Student: An arginine sits among tyrosines and small nonpolar residues on a helical face of our target, a chemoreceptor zinc-binding domain-containing protein from Pseudomonadota. How does the 77-residue minibinder meet it?

The target sequence: MQFLRRVLGSHRASSAAPPLALYDSAAAPDSRPADTLLAALDIDAAINAHERWKDRLMDYLEGRTTVGLDPAQVRRADQSALGRWLHGVGGELLGDQPAYPLLVARYQYFHEQAATLVELAQQGEWDRAVQVLNGGYRYGSSQVVLLLKELKRGLA

The starting binder: SYKAFLEKLKDPKVKKVVRELAEKKLKEFGEIDPKIIYEIEQEVEEKLGLKGLSINEQGALYVAIKKIVSEFLKENQ

Predicted starting complex, target first:
Amino acid sequence: MQFLRRVLGSHRASSAAPPLALYDSAAAPDSRPADTLLAALDIDAAINAHERWKDRLMDYLEGRTTVGLDPAQVRRADQSALGRWLHGVGGELLGDQPAYPLLVARYQYFHEQAATLVELAQQGEWDRAVQVLNGGYRYGSSQVVLLLKELKRGLA
Amino acid sequence: SYKAFLEKLKDPKVKKVVRELAEKKLKEFGEIDPKIIYEIEQEVEEKLGLKGLSINEQGALYVAIKKIVSEFLKENQ
């Protein structure tokens, strides 16, 4: 996965990397809590940014990129587009909701699982990597998306 | 209802179950990190028969568990 390294100096072609890199989430940084329609669109963009982040991780794991990943960077749940949104405008939008602390916790869990997945893949521990991919990684991602969708529904 | 659920979380049984789980996890792993908090959440739900929680109820449960574990860790540090 190349999100951080692409932003910091990788010469990966923009067509090979998603146009919505960690620092370029078009919907997340500028959202306002005062407009319900704008807020709903912002949550959709956050979900899409998360899905694209996962796509890039899979590209790395399947050998479609040649630049290595640092598992410590992958573990950081506050550097991704969704992570920055959660701790910025998303936190202003959703921070009073009882489910918000859970959403933050599940996103942190997801990033810990993603980092473990990358570590195991780099160590050649493929059976264990697949167990994480199909276990905690998948579960953590599903919980994040579920919580975002339910929080979006609560705005209506 | 959500308010009724909050009252359930005040039951001393909740604190007792959470503290017992925290003690076991701390003894086994030497720390309680976010993955272990998640395990405690699941075990609490199972032990207390909590099913079909809304996301707000799940959020309230998580916050209660986190508070109890934090207090437990301060007492055992």

Tutor: That arginine, target R106, forms a salt bridge with binder E41 and lies against binder Y38, both in helix 3. Binder helix 4 covers the target patch from P98 to A105 and reaches L147. Every effect we discuss comes from rating a predicted interface, so structures and outcomes alike are computed, not measured. Each mutant is made from the best binder so far, the parent.

Student: What do E46D, N56K and Y62L do?

Tutor: Predicted affinity falls. Binder Y62 spans target P101, L102 and A105, and the smaller leucine loses P101. K56 still meets target P98, and position 46 makes no lasting contact. The missing ring may be responsible, but it is not changed alone.

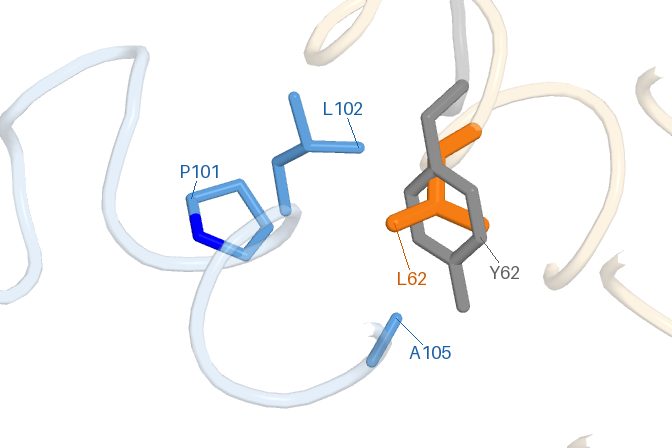
Y62L is shown by target P101, L102 and A105, with the old side chain gray, the new one orange and target residues blue. Only one of the repeated predictions is pictured each time, with dashes for its possible hydrogen bonds; only those that persist from model to model count as bonds in the text.

Student: And E41D?

Tutor: It is computed to be strongly unfavorable, leaving no reliable placement for the binder. Aspartate keeps the charge but is one methylene shorter, which suggests that the bridge to target R106 needs glutamate's reach.

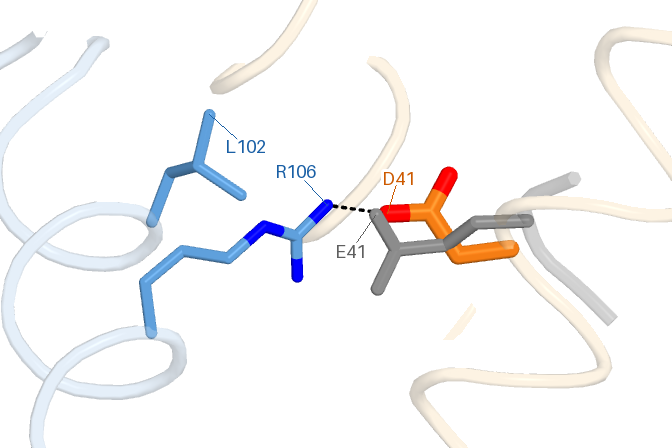
E41D is shown with target L102 and R106.

Student: What about N56R?

Tutor: Predicted affinity falls sharply. The asparagine, in helix 4, rests against target P98; with arginine, no dependable complex emerges. A long, charged side chain may fit poorly there.

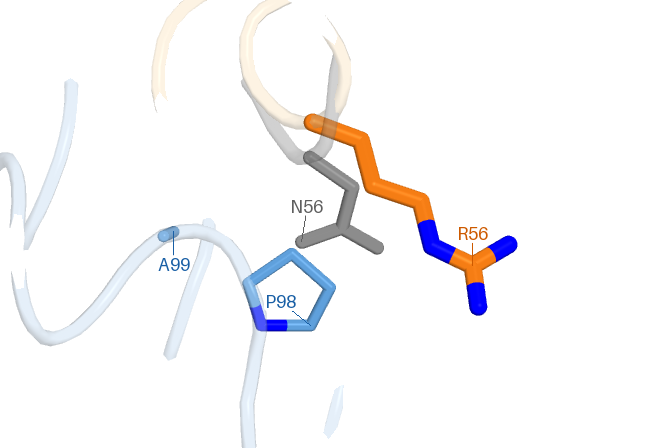
N56R appears beside target P98 and A99.

Student: How do Q42I, I55V, Q58S and V63E fare together?

Tutor: The modelled interface deteriorates badly, and the binder's position becomes uncertain. In the parent, I55 nestles among target A99, L147, E150 and L151, and V63 covers P101, while the two glutamines make little contact. Shrinking one hydrophobic residue and charging the other could both cost.

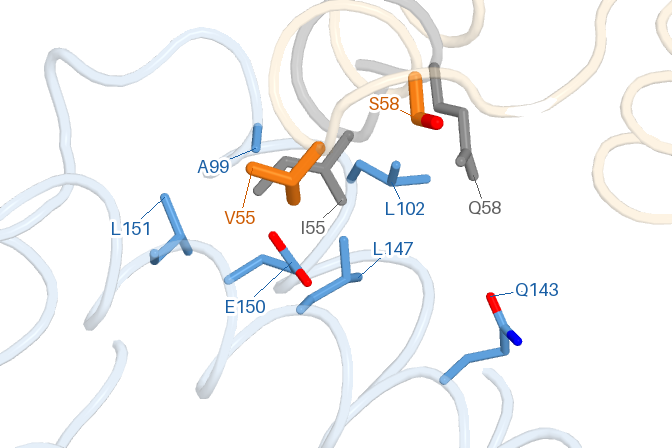
I55V and Q58S are drawn with target A99, L102, L147 and E150.

Student: What happens with P34A, K35R and N56H?

Tutor: Predicted affinity rises, and this mutant becomes the parent. At the start of helix 3, the backbones of A34 and R35 now hydrogen-bond to target E112, and A34 touches Q108 and Y109. Proline has no amide hydrogen, so replacing it plausibly lets the helix end receive the carboxylate. H56 also gains a hydrogen bond, to target E150, so the credit cannot be assigned from this mutant.

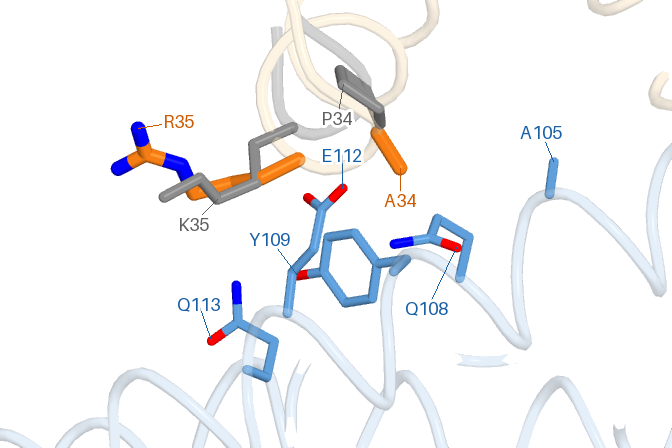
P34A and K35R are shown with target Q108, Y109 and E112.

Student: And A34M, E41D and H56R?

Tutor: Together they are computed to be very unfavorable, with no trustworthy docking. Aspartate at 41 and arginine at 56 each have that effect alone in the starting binder, so we learn little about methionine at 34.

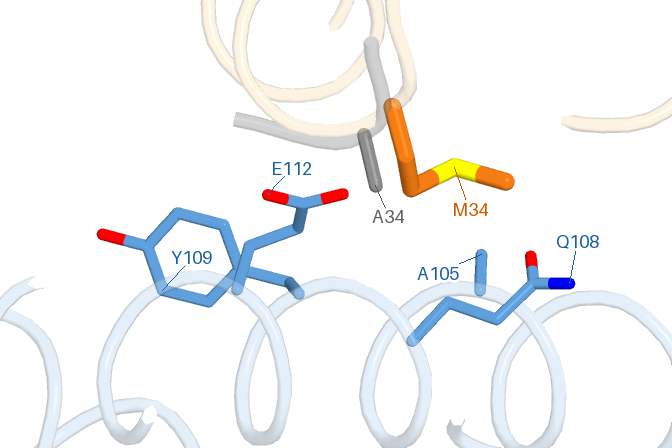
A34M appears with target Q108, Y109 and E112.

Student: What does Y38H do?

Tutor: Predicted affinity falls steeply. Histidine still touches target Y109 and Y139 but loses R106. The larger tyrosine ring probably serves to cover the arginine as well as its aromatic neighbors.

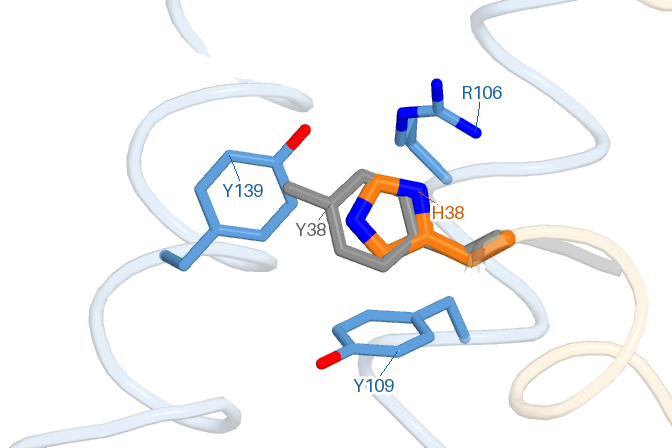
Y38H is drawn among target R106, Y109 and Y139.

Student: And the same swap in helix 4, Y62H?

Tutor: Predicted affinity is essentially unchanged, and the parent stays. Histidine keeps the contacts with target P101, L102 and A105, so a smaller flat ring seems sufficient here.

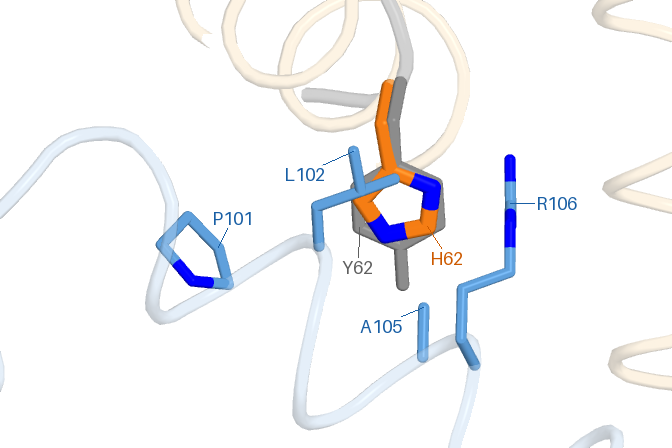
Y62H is shown by target P101, L102 and A105.

Student: What about A34F, R35E, I37V and E41F?

Tutor: The modelled interface deteriorates greatly. F41 touches target L102 but gives up the R106 salt bridge, and E35 brings a negative charge close to target E112. These changes probably outweigh the wider contact of F34, which reaches target A105. Position 37 stays out of the interface.

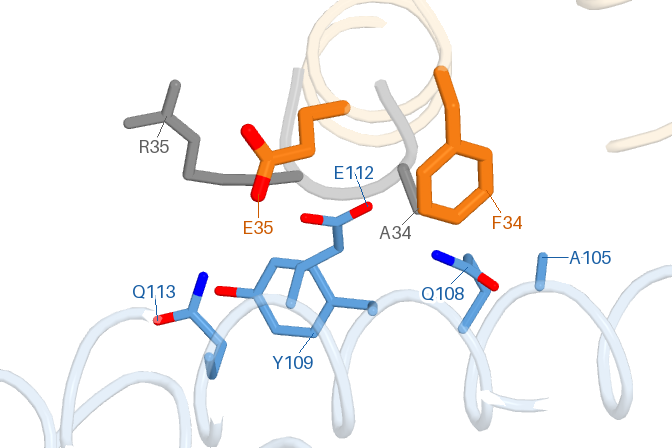
A34F and R35E appear with target A105, Q108, Y109 and E112.

Student: What comes of the reversion H56N?

Tutor: It is computed to be favorable, giving a new parent. Asparagine keeps target P98 and loses the hydrogen bond to E150, while binder Y2 regains P98. These contacts do not clearly explain the gain. Since only P34A and K35R now differ from the start, that pair evidently helps without the histidine.

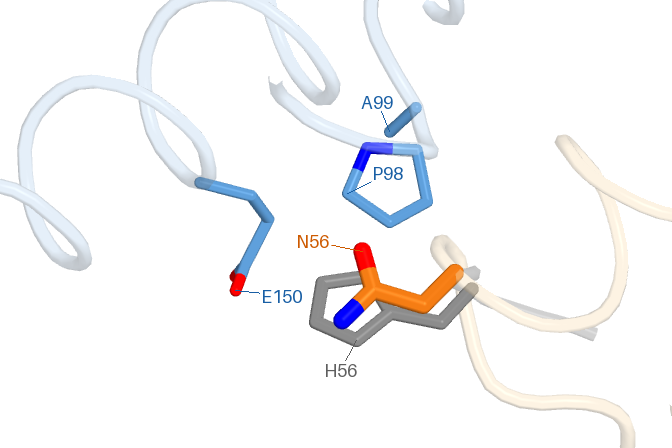
H56N is drawn with target P98, A99 and E150.

Student: How about Y38R, E41T and I55F?

Tutor: Predicted affinity falls far, and no convincing complex forms. Both binder partners of target R106 are replaced, one by a like charge, and phenylalanine may crowd the site by target L147. Any of these could contribute.

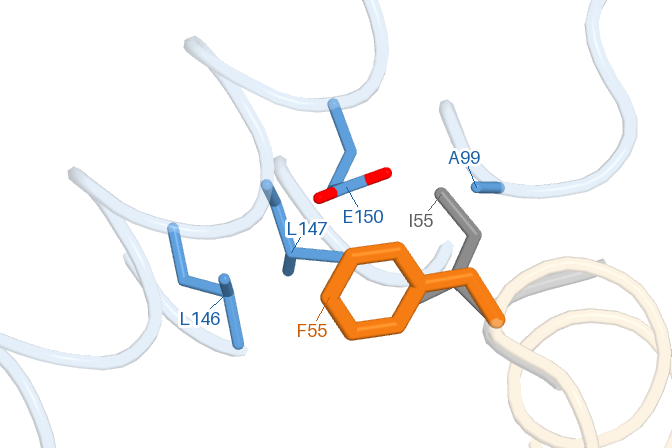
I55F is overlaid on the parent's pose, near target A99, L147 and E150.

Student: And A34N, R35I, A60W and Y62M?

Tutor: The set is computed to be unfavorable. N34 hydrogen-bonds to target E112, but both backbone bonds to that glutamate disappear. M62 keeps target A105 while losing P101 and L102. New contacts, including W60 against target P98, apparently do not compensate.

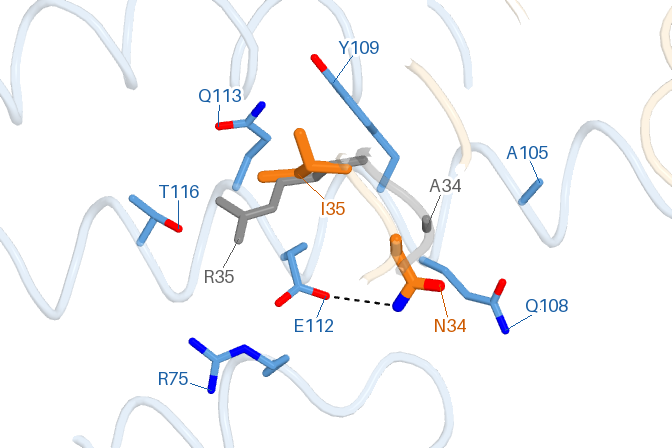
A34N and R35I are shown with target Q108, Y109, E112 and Q113.

Student: What do L26Y, D33N, R35K and A60I do?

Tutor: The modelled interface improves, and all four carry forward. N33, in the loop before helix 3, stays against target E112 without aspartate's repelling charge. I60 rests on target P98, which alanine only grazes, and binder N56 gains a hydrogen bond to the backbone of target A99. K35 preserves arginine's contacts, and Y26 has no stable ones. Charge relief and added nonpolar contact are plausible causes, though neither is isolated.

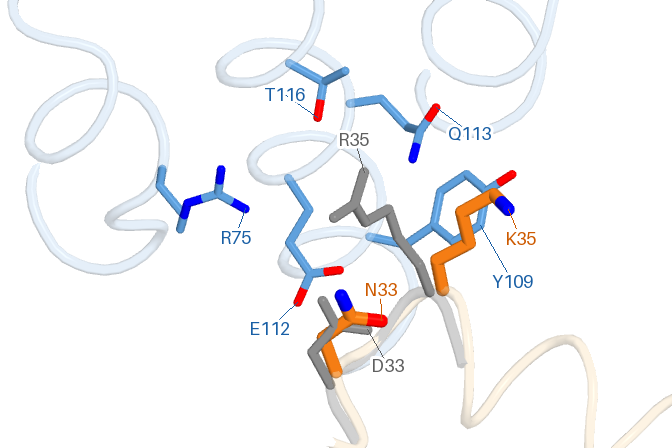
D33N and R35K appear with target Y109, E112 and Q113.

Student: What about E41Q, G59A and Y62L?

Tutor: Predicted affinity falls heavily, with no settled binding arrangement. Glutamine has glutamate's length but no charge to pair with target R106. Leucine removes the ring at 62, and a methyl at 59 may crowd target P98, A99 or L102, which glycine just brushes.

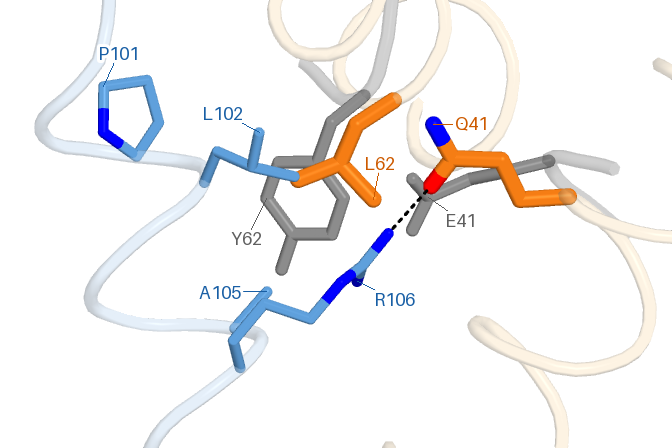
Y62L and E41Q are drawn with target P101, L102, A105 and R106.

Student: And Y2F, Y38L, N56Y and Q58G?

Tutor: They are computed to be highly unfavorable, and the binder cannot be placed reliably. The side chains that hydrogen-bond to target Y139 and A99, binder Y38 and N56, are both gone. That may matter more than altering Y2, by target P98, or Q58, which only skims target L102.

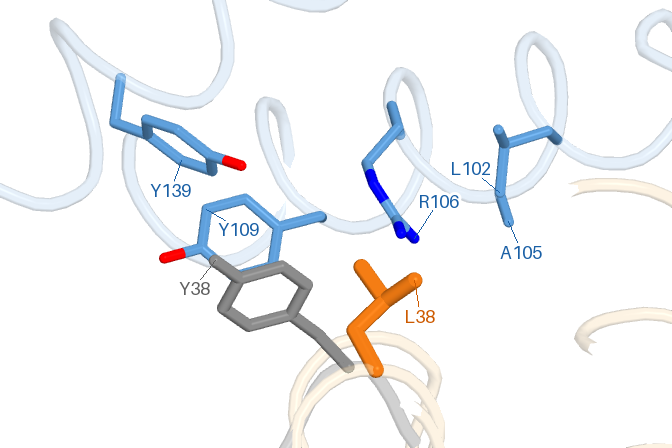
Y38L is overlaid on the parent's pose, near target R106, Y109 and Y139.

Student: How do Y2K, E41R and I55Y fare?

Tutor: The modelled interface deteriorates severely, leaving its geometry unresolved. Arginine at 41 would be expected to repel target R106, and tyrosine may be too bulky for the isoleucine's niche. The part played by Y2K, near target P98, is unclear.

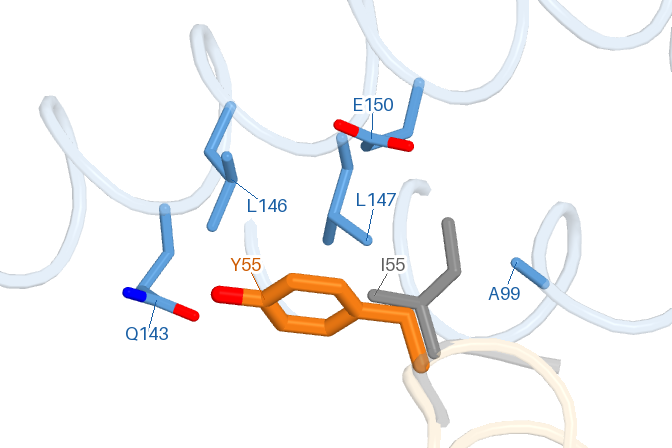
I55Y is overlaid on the parent's pose, beside target A99, L147 and E150.

Student: What does A34G do?

Tutor: Predicted affinity falls a long way. Glycine loses target Q108 and the backbone bond to E112, and hardly reaches Y109; binder Y38 also slips off Y109. Glycine does have an amide hydrogen, so alanine's methyl probably both fills space and steadies the start of the helix.

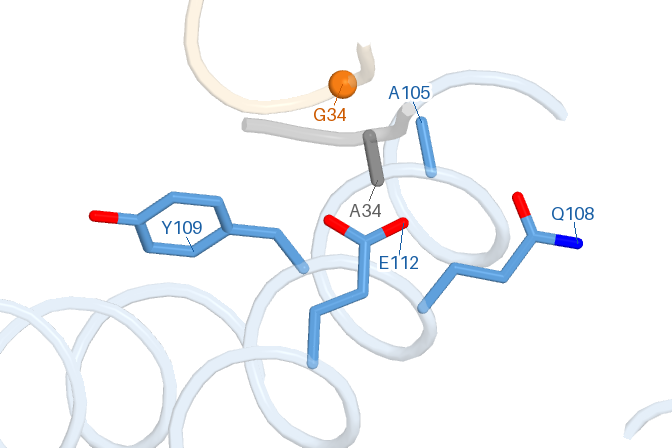
A34G is shown with target Q108, Y109 and E112.

Student: Which design is best overall?

Tutor: The current parent, which differs from the start by L26Y, D33N, P34A and A60I. It is computed to be far more favorable, with a confidently predicted interface.

Its sequence: SYKAFLEKLKDPKVKKVVRELAEKKYKEFGEINAKIIYEIEQEVEEKLGLKGLSINEQGILYVAIKKIVSEFLKENQ

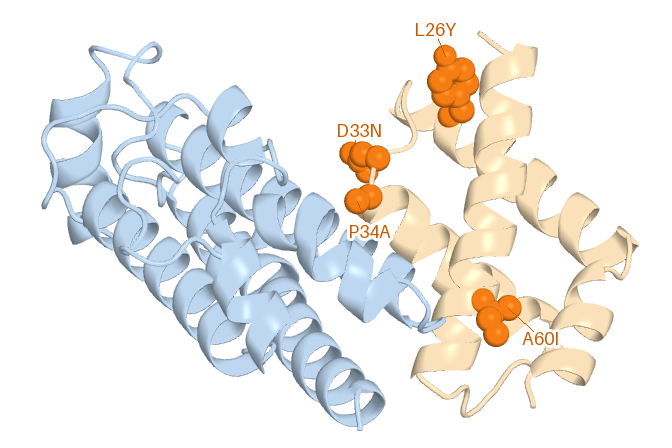
The whole complex shows the target in pale blue and the binder in pale orange, with side chains changed from the start as orange spheres.

Student: So what does this target want from a binder?

Tutor: Around target R106, the predictions favor glutamate at binder position 41, apparently for both reach and charge, and tyrosine at 38, which also meets target Y109 and Y139. Facing target E112, they favor a helix starting with alanine at 34, flanked by a neutral residue at 33 and lysine or arginine at 35.

In helix 4, they favor a ring at 62 over target P101, L102 and A105, and asparagine at 56. Aliphatic side chains at 55, 60 and 63 complete the interface, though the evidence for those, as for 33 and 35, comes only from combined mutations. The predictions argue against shortening E41 or removing its charge, shrinking Y38, glycine at 34, arginine at 56, and acidic side chains near target E112.